Side-chain edits to a minibinder against a DUF5329 protein

The site on this DUF5329 domain-containing protein from Gammaproteobacteria posed a mixed chemical problem. A helical stretch presented tyrosines among lysines and aspartates, while a nearby loop offered leucine, methionine and backbone hydrogen-bonding groups. A 76-residue minibinder had to cover the nonpolar surfaces while accommodating charges of both signs.

Target sequence: MKRLIALFSLLVSVSVLADTQDEVDHLIEFVNNTQCQYERNGNIHNGVEATEHIMKKADYYADDIKTAEDFIAYSATKSLMSRKHYKVHCEGQPTIKSSEWLLTELSRYREQAH

Starting binder sequence: QNSDVPPSERRAAFREAQRRYREILRRVRAAGSVSRKIQRLLRELRQLLEAGDQSYDALDLMQSLAIALFGLLRRQ

Predicted starting complex, target first:
């Protein structure tokens, strides 16, 4: 009884941590590899530049990030200074917020395998 | 574009970042010792302030660092 309870608790804990890390790593790769234009405060950045900025903010807030949604909210949603939302411009598509773009990809990723 | 980022607003934000940095230093002195993460983020904020870059990207990082540092100091 005690061994089975301990094994169950460990498996649940490992699964939750792996899911969040896996999802965040996927979102980082998704941004890094994008051909879309990432807009911060009226300036255009490519995927690599966007990823660098996002990862700096994620590092600053690492202790507050418990989920992939937290990662998006803290690191990839808006400028605190200007209060402007980050935006994404993809060829042939309407401009959308970075938060909407990443939440959509997170949902897609969760549906396909994880 | 430059029309969306007025220079006076950026200068005011930079001064506010400097004020926050001085308050963080006071709290670090009062704490006596701080975590390695607090030390690293404090150095990064100092470096951004010393560079004097007043672009909204740089100011956003300064503000994010200050908020994170206040949170870490409160929880330490």

All complexes were modelled, and every outcome was predicted from those models rather than measured. The starting binder met the target mainly through helices 2 and 3. It served as the current lead until a variant outranked it, and each variant was built on, and compared with, the current lead of the time.

1. K37H/L59Q/L65K ranked far lower. Binder Lys37 had formed a salt bridge with target Asp63, binder Leu65 had rested on target Tyr60, and binder Leu59 had grazed target Met81. The variant could not be placed reliably. Removing a charge pair and putting lysine in a nonpolar contact were both plausible costs.

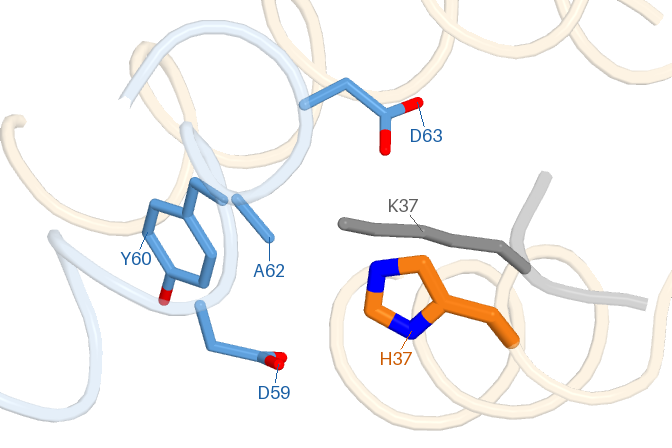
K37H is shown near target Asp59, Tyr60 and Asp63, with the old side chain gray, the new one orange and target residues blue. Here and below, any dashes link polar atoms that lie close in one sampled model; only those that persist from model to model count as bonds in the text.

2. K37Y/Q63A/S64F underperformed in silico. Binder Tyr37 kept a hydrogen bond to the backbone of target Asp59 but lost the salt bridge, and binder Ala63 hardly reached target Leu80 and Met81, which glutamine had covered. Binder Phe64 lay against target Lys57, Tyr61 and Leu80, and binder Asp60 gained hydrogen bonds, apparently without making up the difference.

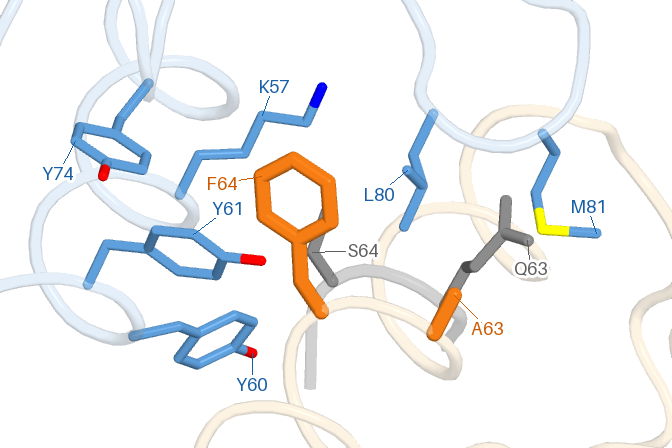
S64F and Q63A are shown with target Lys57, Tyr61, Leu80 and Met81.

3. For K37Y/L41T/L61N, the predicted effect was strongly negative. Binder Leu41 and Leu61 had both touched target Tyr60, with the latter also reaching target His53 and Lys56. No dependable complex emerged, but polar replacements may have stripped nonpolar cover from the tyrosine, compounding the loss of the binder's lysine.

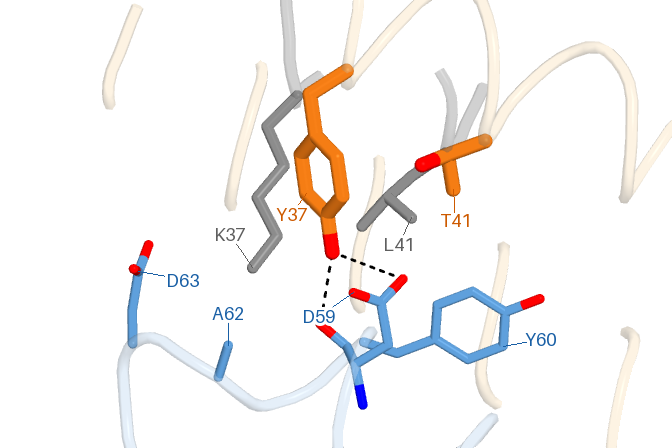
K37Y and L41T appear beside target Asp59, Tyr60 and Asp63.

4. With L41G/D57P/L72I, computed binding went down sharply. The edits removed binder Leu41 from target Tyr60 and took away binder Asp57, the charge partner of target Arg40. Binder Leu72 had only brushed target Asp63. Glycine and proline could also have destabilized their helices, although the model was too uncertain to show new contacts.

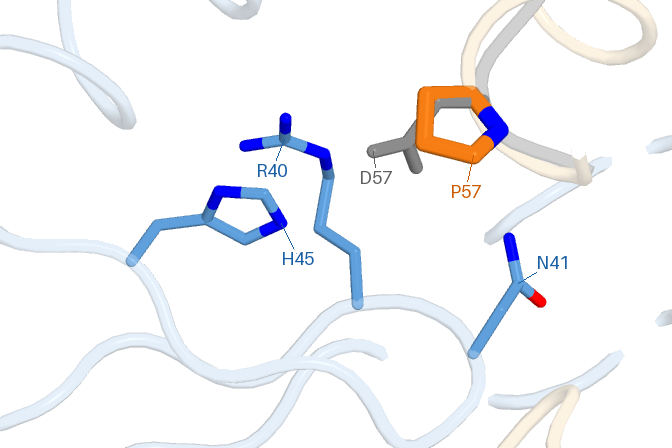
D57P is overlaid on the earlier design's pose near target Arg40, Asn41 and His45.

5. L61K/S64T was predicted to weaken binding greatly. Binder Leu61 and Ser64 had sat a turn apart on helix 3, both against target Tyr60. A new lysine might have been repelled by target Lys56 and Lys57, but no trustworthy binding geometry was available to check this, and the threonine's share was unknown.

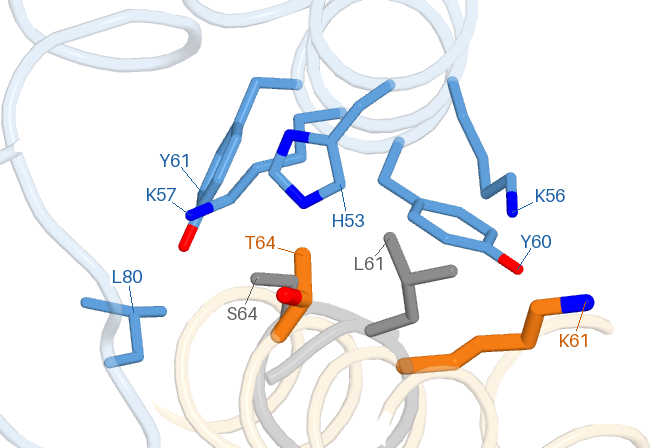
S64T and L61K are drawn with target His53, Lys56, Lys57 and Tyr60.

6. K37R/S64V ranked higher and became the current lead. On helix 2, binder Arg37 kept the lysine's contacts and added a salt bridge to target Asp59 and a hydrogen bond to the backbone of target Tyr60. Arginine's broad guanidinium group can engage several oxygens at once. Binder Val64 met target Tyr60 and Tyr61 as serine had, with a more nonpolar surface. Neither edit could be credited alone.

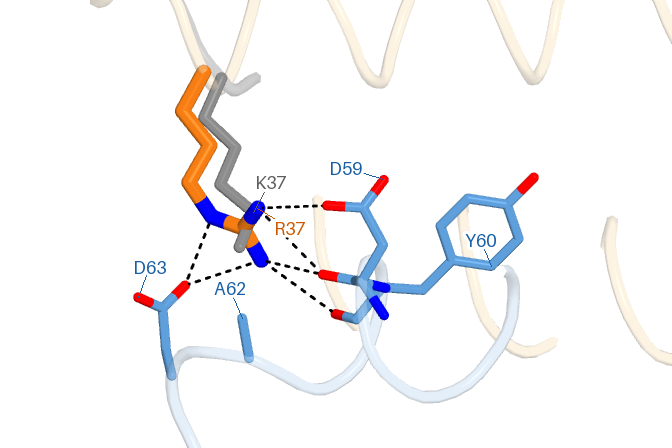
K37R is shown with target Asp59, Tyr60 and Asp63.

7. R37H had a negative predicted effect. Binder His37 only skimmed target Asp59 and Asp63, and the arginine's salt bridges and hydrogen bonds disappeared. This single edit suggested that histidine, shorter and mostly uncharged, was a poor match for the acidic patch.

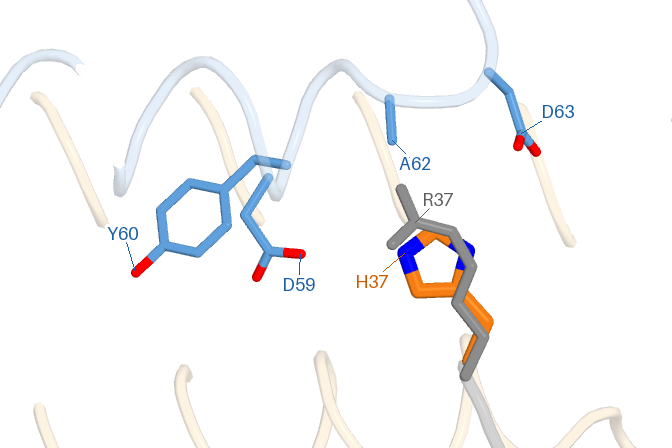
R37H appears next to target Asp59, Tyr60 and Asp63.

8. D4S/Y56F/D57H underperformed in silico by a wide margin. Binder His57 lost the aspartate's salt bridge to target Arg40 and its hydrogen bond to target Asn41. Binder Phe56 stayed on target Asn41 but left Met81, and binder Ser4 gave up a faint contact with target Lys84. The broken charge pair was a likely contributor, though it was not tested separately.

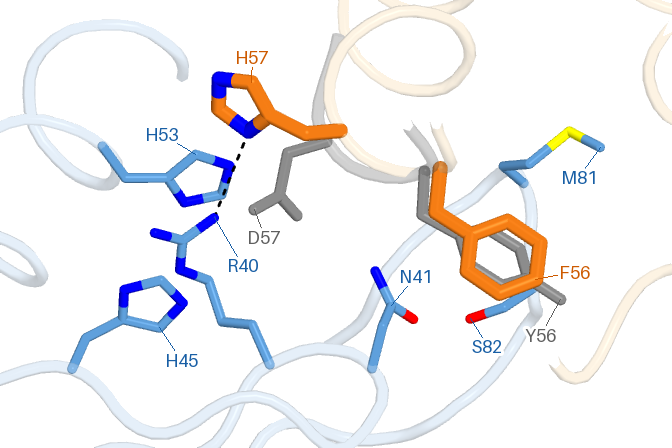
D57H and Y56F are drawn with target Arg40, Asn41, His53 and Met81.

9. Y56P was predicted to strengthen binding and was carried forward. Binder Pro56 touched target Asn41 and Met81, as tyrosine had, so its own contacts did not explain the gain. Proline is often well accommodated near the start of a helix, and its smaller ring may have made room for binder Asp4 and Val5, which now settled against target Asn41.

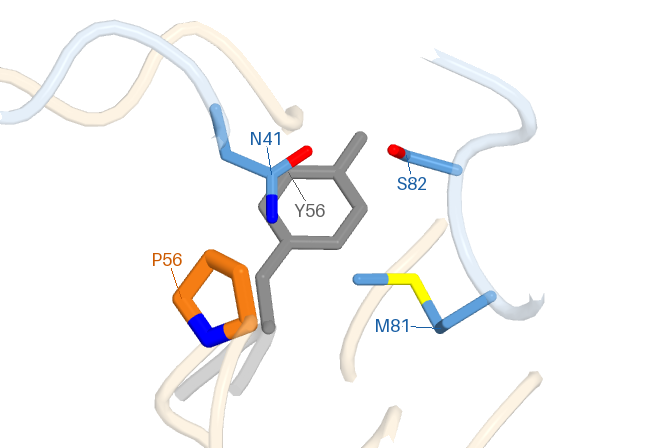
Y56P is shown beside target Asn41, Met81 and Ser82.

10. D4L/R37K/R40A sent computed binding far down. Binder Arg37 and Arg40 had both paired with target Asp59, while binder Asp4, in the N-terminal loop, had lain against target Asn41 and Lys84. The variant found no convincing placement. Reduced positive charge on helix 2 or a disturbed loop could have been responsible.

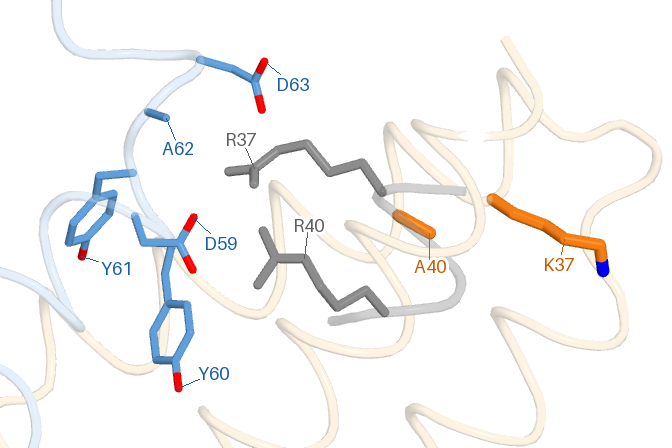
R37K and R40A are overlaid on the earlier design's pose near target Asp59, Tyr60 and Asp63.

11. V64S ranked about level with the current lead, which kept its valine. Binder Ser64 still met target Tyr60 and Tyr61 and lost only the contact with target Leu80. Valine's extra nonpolar surface therefore seemed to matter little in this background.

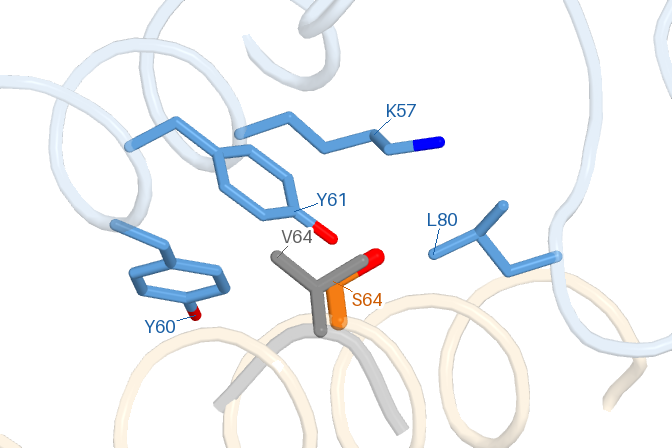
V64S is drawn among target Lys57, Tyr60, Tyr61 and Leu80.

12. The predicted effect of D60S/V64L/A68P was large and negative. Binder Asp60 had paired with target Lys57 and hydrogen-bonded to target Tyr86 and the backbone of Leu80 and Met81, a network that serine could hardly reproduce. Proline in place of binder Ala68 may also have distorted helix 3 beside target Tyr60, while leucine added bulk a turn away. An unreliable model left these explanations open.

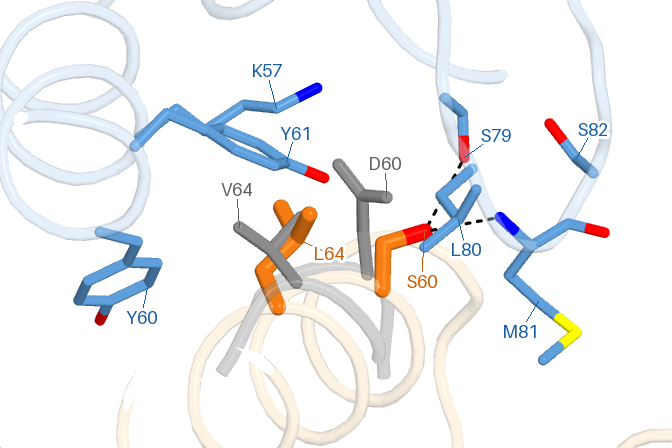
D60S and V64L appear with target Lys57, Tyr61, Ser79, Leu80 and Met81.

13. R37K left computed binding essentially unchanged and was not adopted. Of the arginine's contacts, binder Lys37 retained only the salt bridge to target Asp63. A long, positively charged side chain appeared to be enough here, even without the wider hydrogen-bond network.

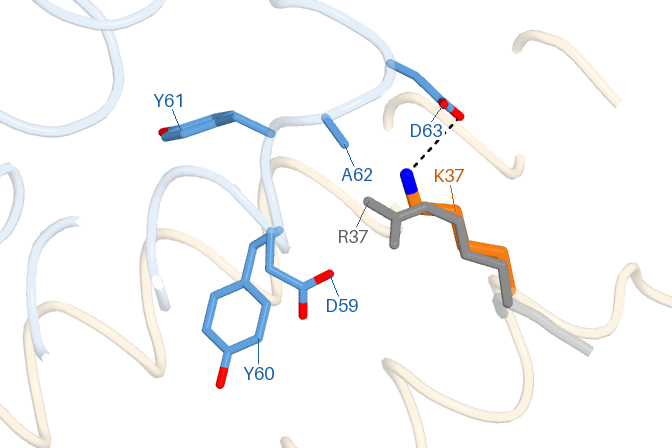
R37K is shown near target Asp59, Tyr60 and Asp63.

14. A51R/V64E ranked lower. Binder Glu64 kept the valine's packing partners and added a salt bridge to target Lys57 and a hydrogen bond to target Tyr61, while binder position 51 made no lasting contact before or after. The contacts did not account for the decline. One possibility was that partly burying a carboxylate cost more than its new interactions returned.

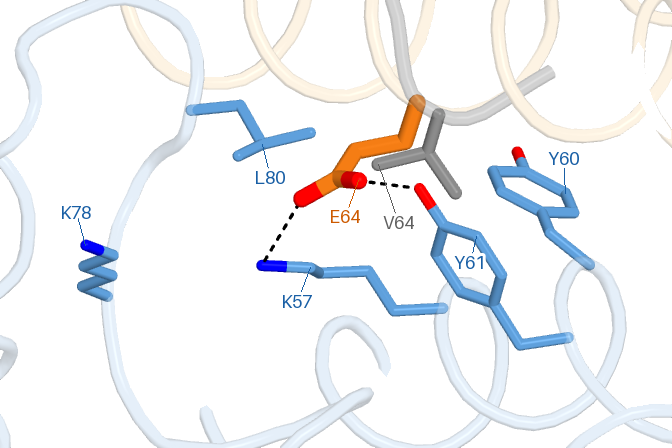
V64E is drawn with target Lys57, Tyr60, Tyr61 and Leu80.

15. A13S/E44S had a roughly neutral predicted effect, and the current lead stood. On helix 1, binder Ser13 touched target Met81 as alanine had. Binder Ser44 lost the glutamate's hydrogen bond and most of its packing with target Tyr60, but the edit also removed a negative charge close to target Asp59. Loss and relief may have cancelled.

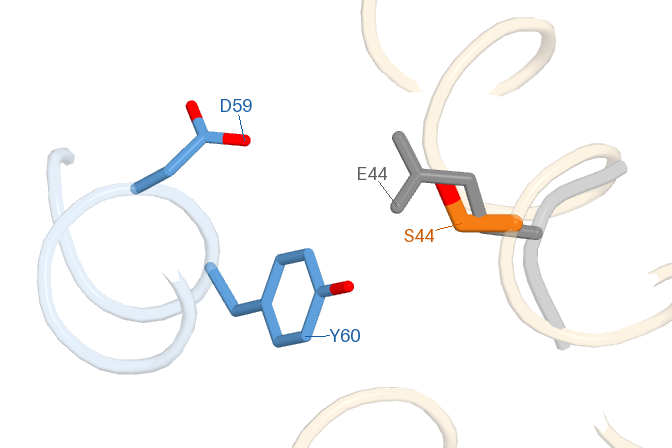
E44S appears beside target Asp59 and Tyr60.

16. Q63Y/V64S/I67V outperformed the current lead in silico and replaced it. Binder Tyr63 lay across target Leu80 and Met81, giving up glutamine's hydrogen bond to the loop backbone. Binder Val67 nestled against target Tyr61 and Leu80, whereas isoleucine had only grazed the leucine, and binder Ser64 met target Lys57, Tyr60 and Tyr61. An aromatic ring with smaller neighbours plausibly seated helix 3 better, but the gain belonged to the combination.

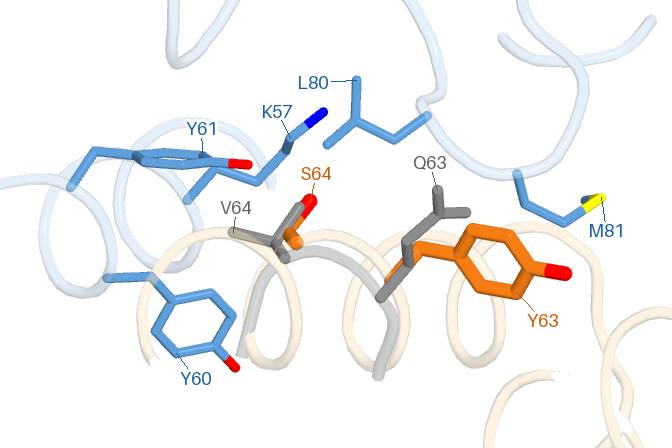
V64S and Q63Y are shown with target Tyr60, Tyr61, Leu80 and Met81.

17. Q1S/R37K/L48F ranked about the same and was not carried forward. Binder Ser1 loosened the contact with target Asn43, and binder Phe48 just reached target Tyr60. Binder Lys37 kept only a hydrogen bond to the backbone of target Asp59, suggesting that specific salt bridges were dispensable here while a positive charge remained nearby.

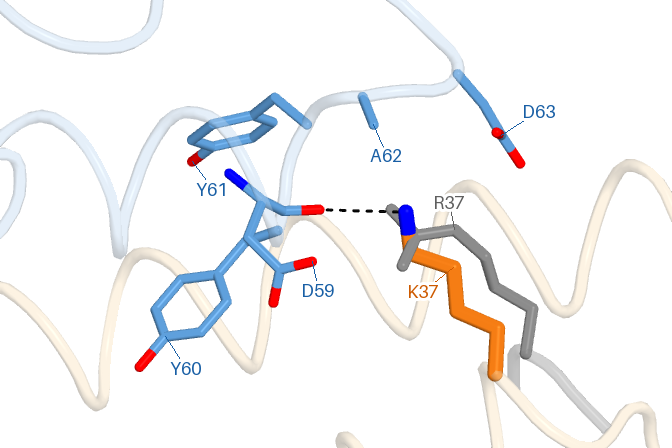
R37K is drawn alongside target Asp59, Tyr60 and Asp63.

Variant 16 was the best design overall. It ranked far higher than the start, and its interface was modelled with confidence. It carried K37R/Y56P/Q63Y/I67V, with binder position 64 back at serine.

Final binder sequence: QNSDVPPSERRAAFREAQRRYREILRRVRAAGSVSRRIQRLLRELRQLLEAGDQSPDALDLMYSLAVALFGLLRRQ

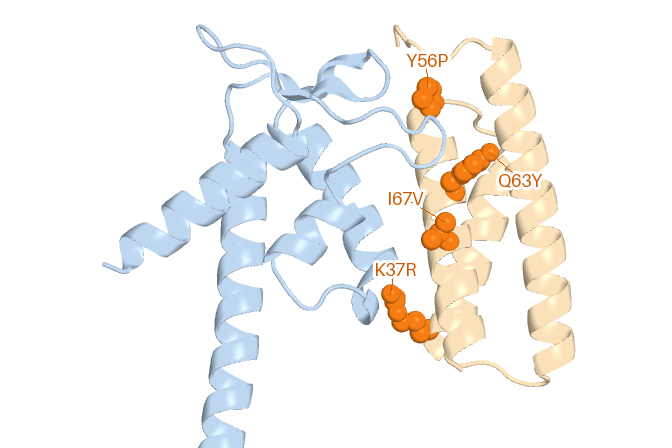
The whole final complex shows the target in pale blue and the binder in pale orange, with side chains that differ from the start as orange spheres.

The predictions favored a nonpolar centre bordered by complementary charges. Binder Leu41, Leu61, Leu65 and Ala68 covered target Tyr60, binder Tyr63 covered target Leu80 and Met81, and binder Val67 spanned target Tyr61 and Leu80. Serine or valine suited binder position 64, and proline was preferred to tyrosine at binder position 56. Around this centre, binder position 37 did best with arginine or lysine facing target Asp59 and Asp63. Binder Arg40, Asp57 and Asp60 paired with target Asp59, Arg40 and Lys57, respectively.

Among the things to avoid, only histidine at binder position 37 was shown to be unfavorable by a single edit. With the weaker evidence of combined edits, the predictions also disfavored polar replacements for the binder's central leucines, removal of the charges at its positions 40, 57 and 60, bulky or acidic residues at its position 64, and glycine or proline in the middle of its contact helices.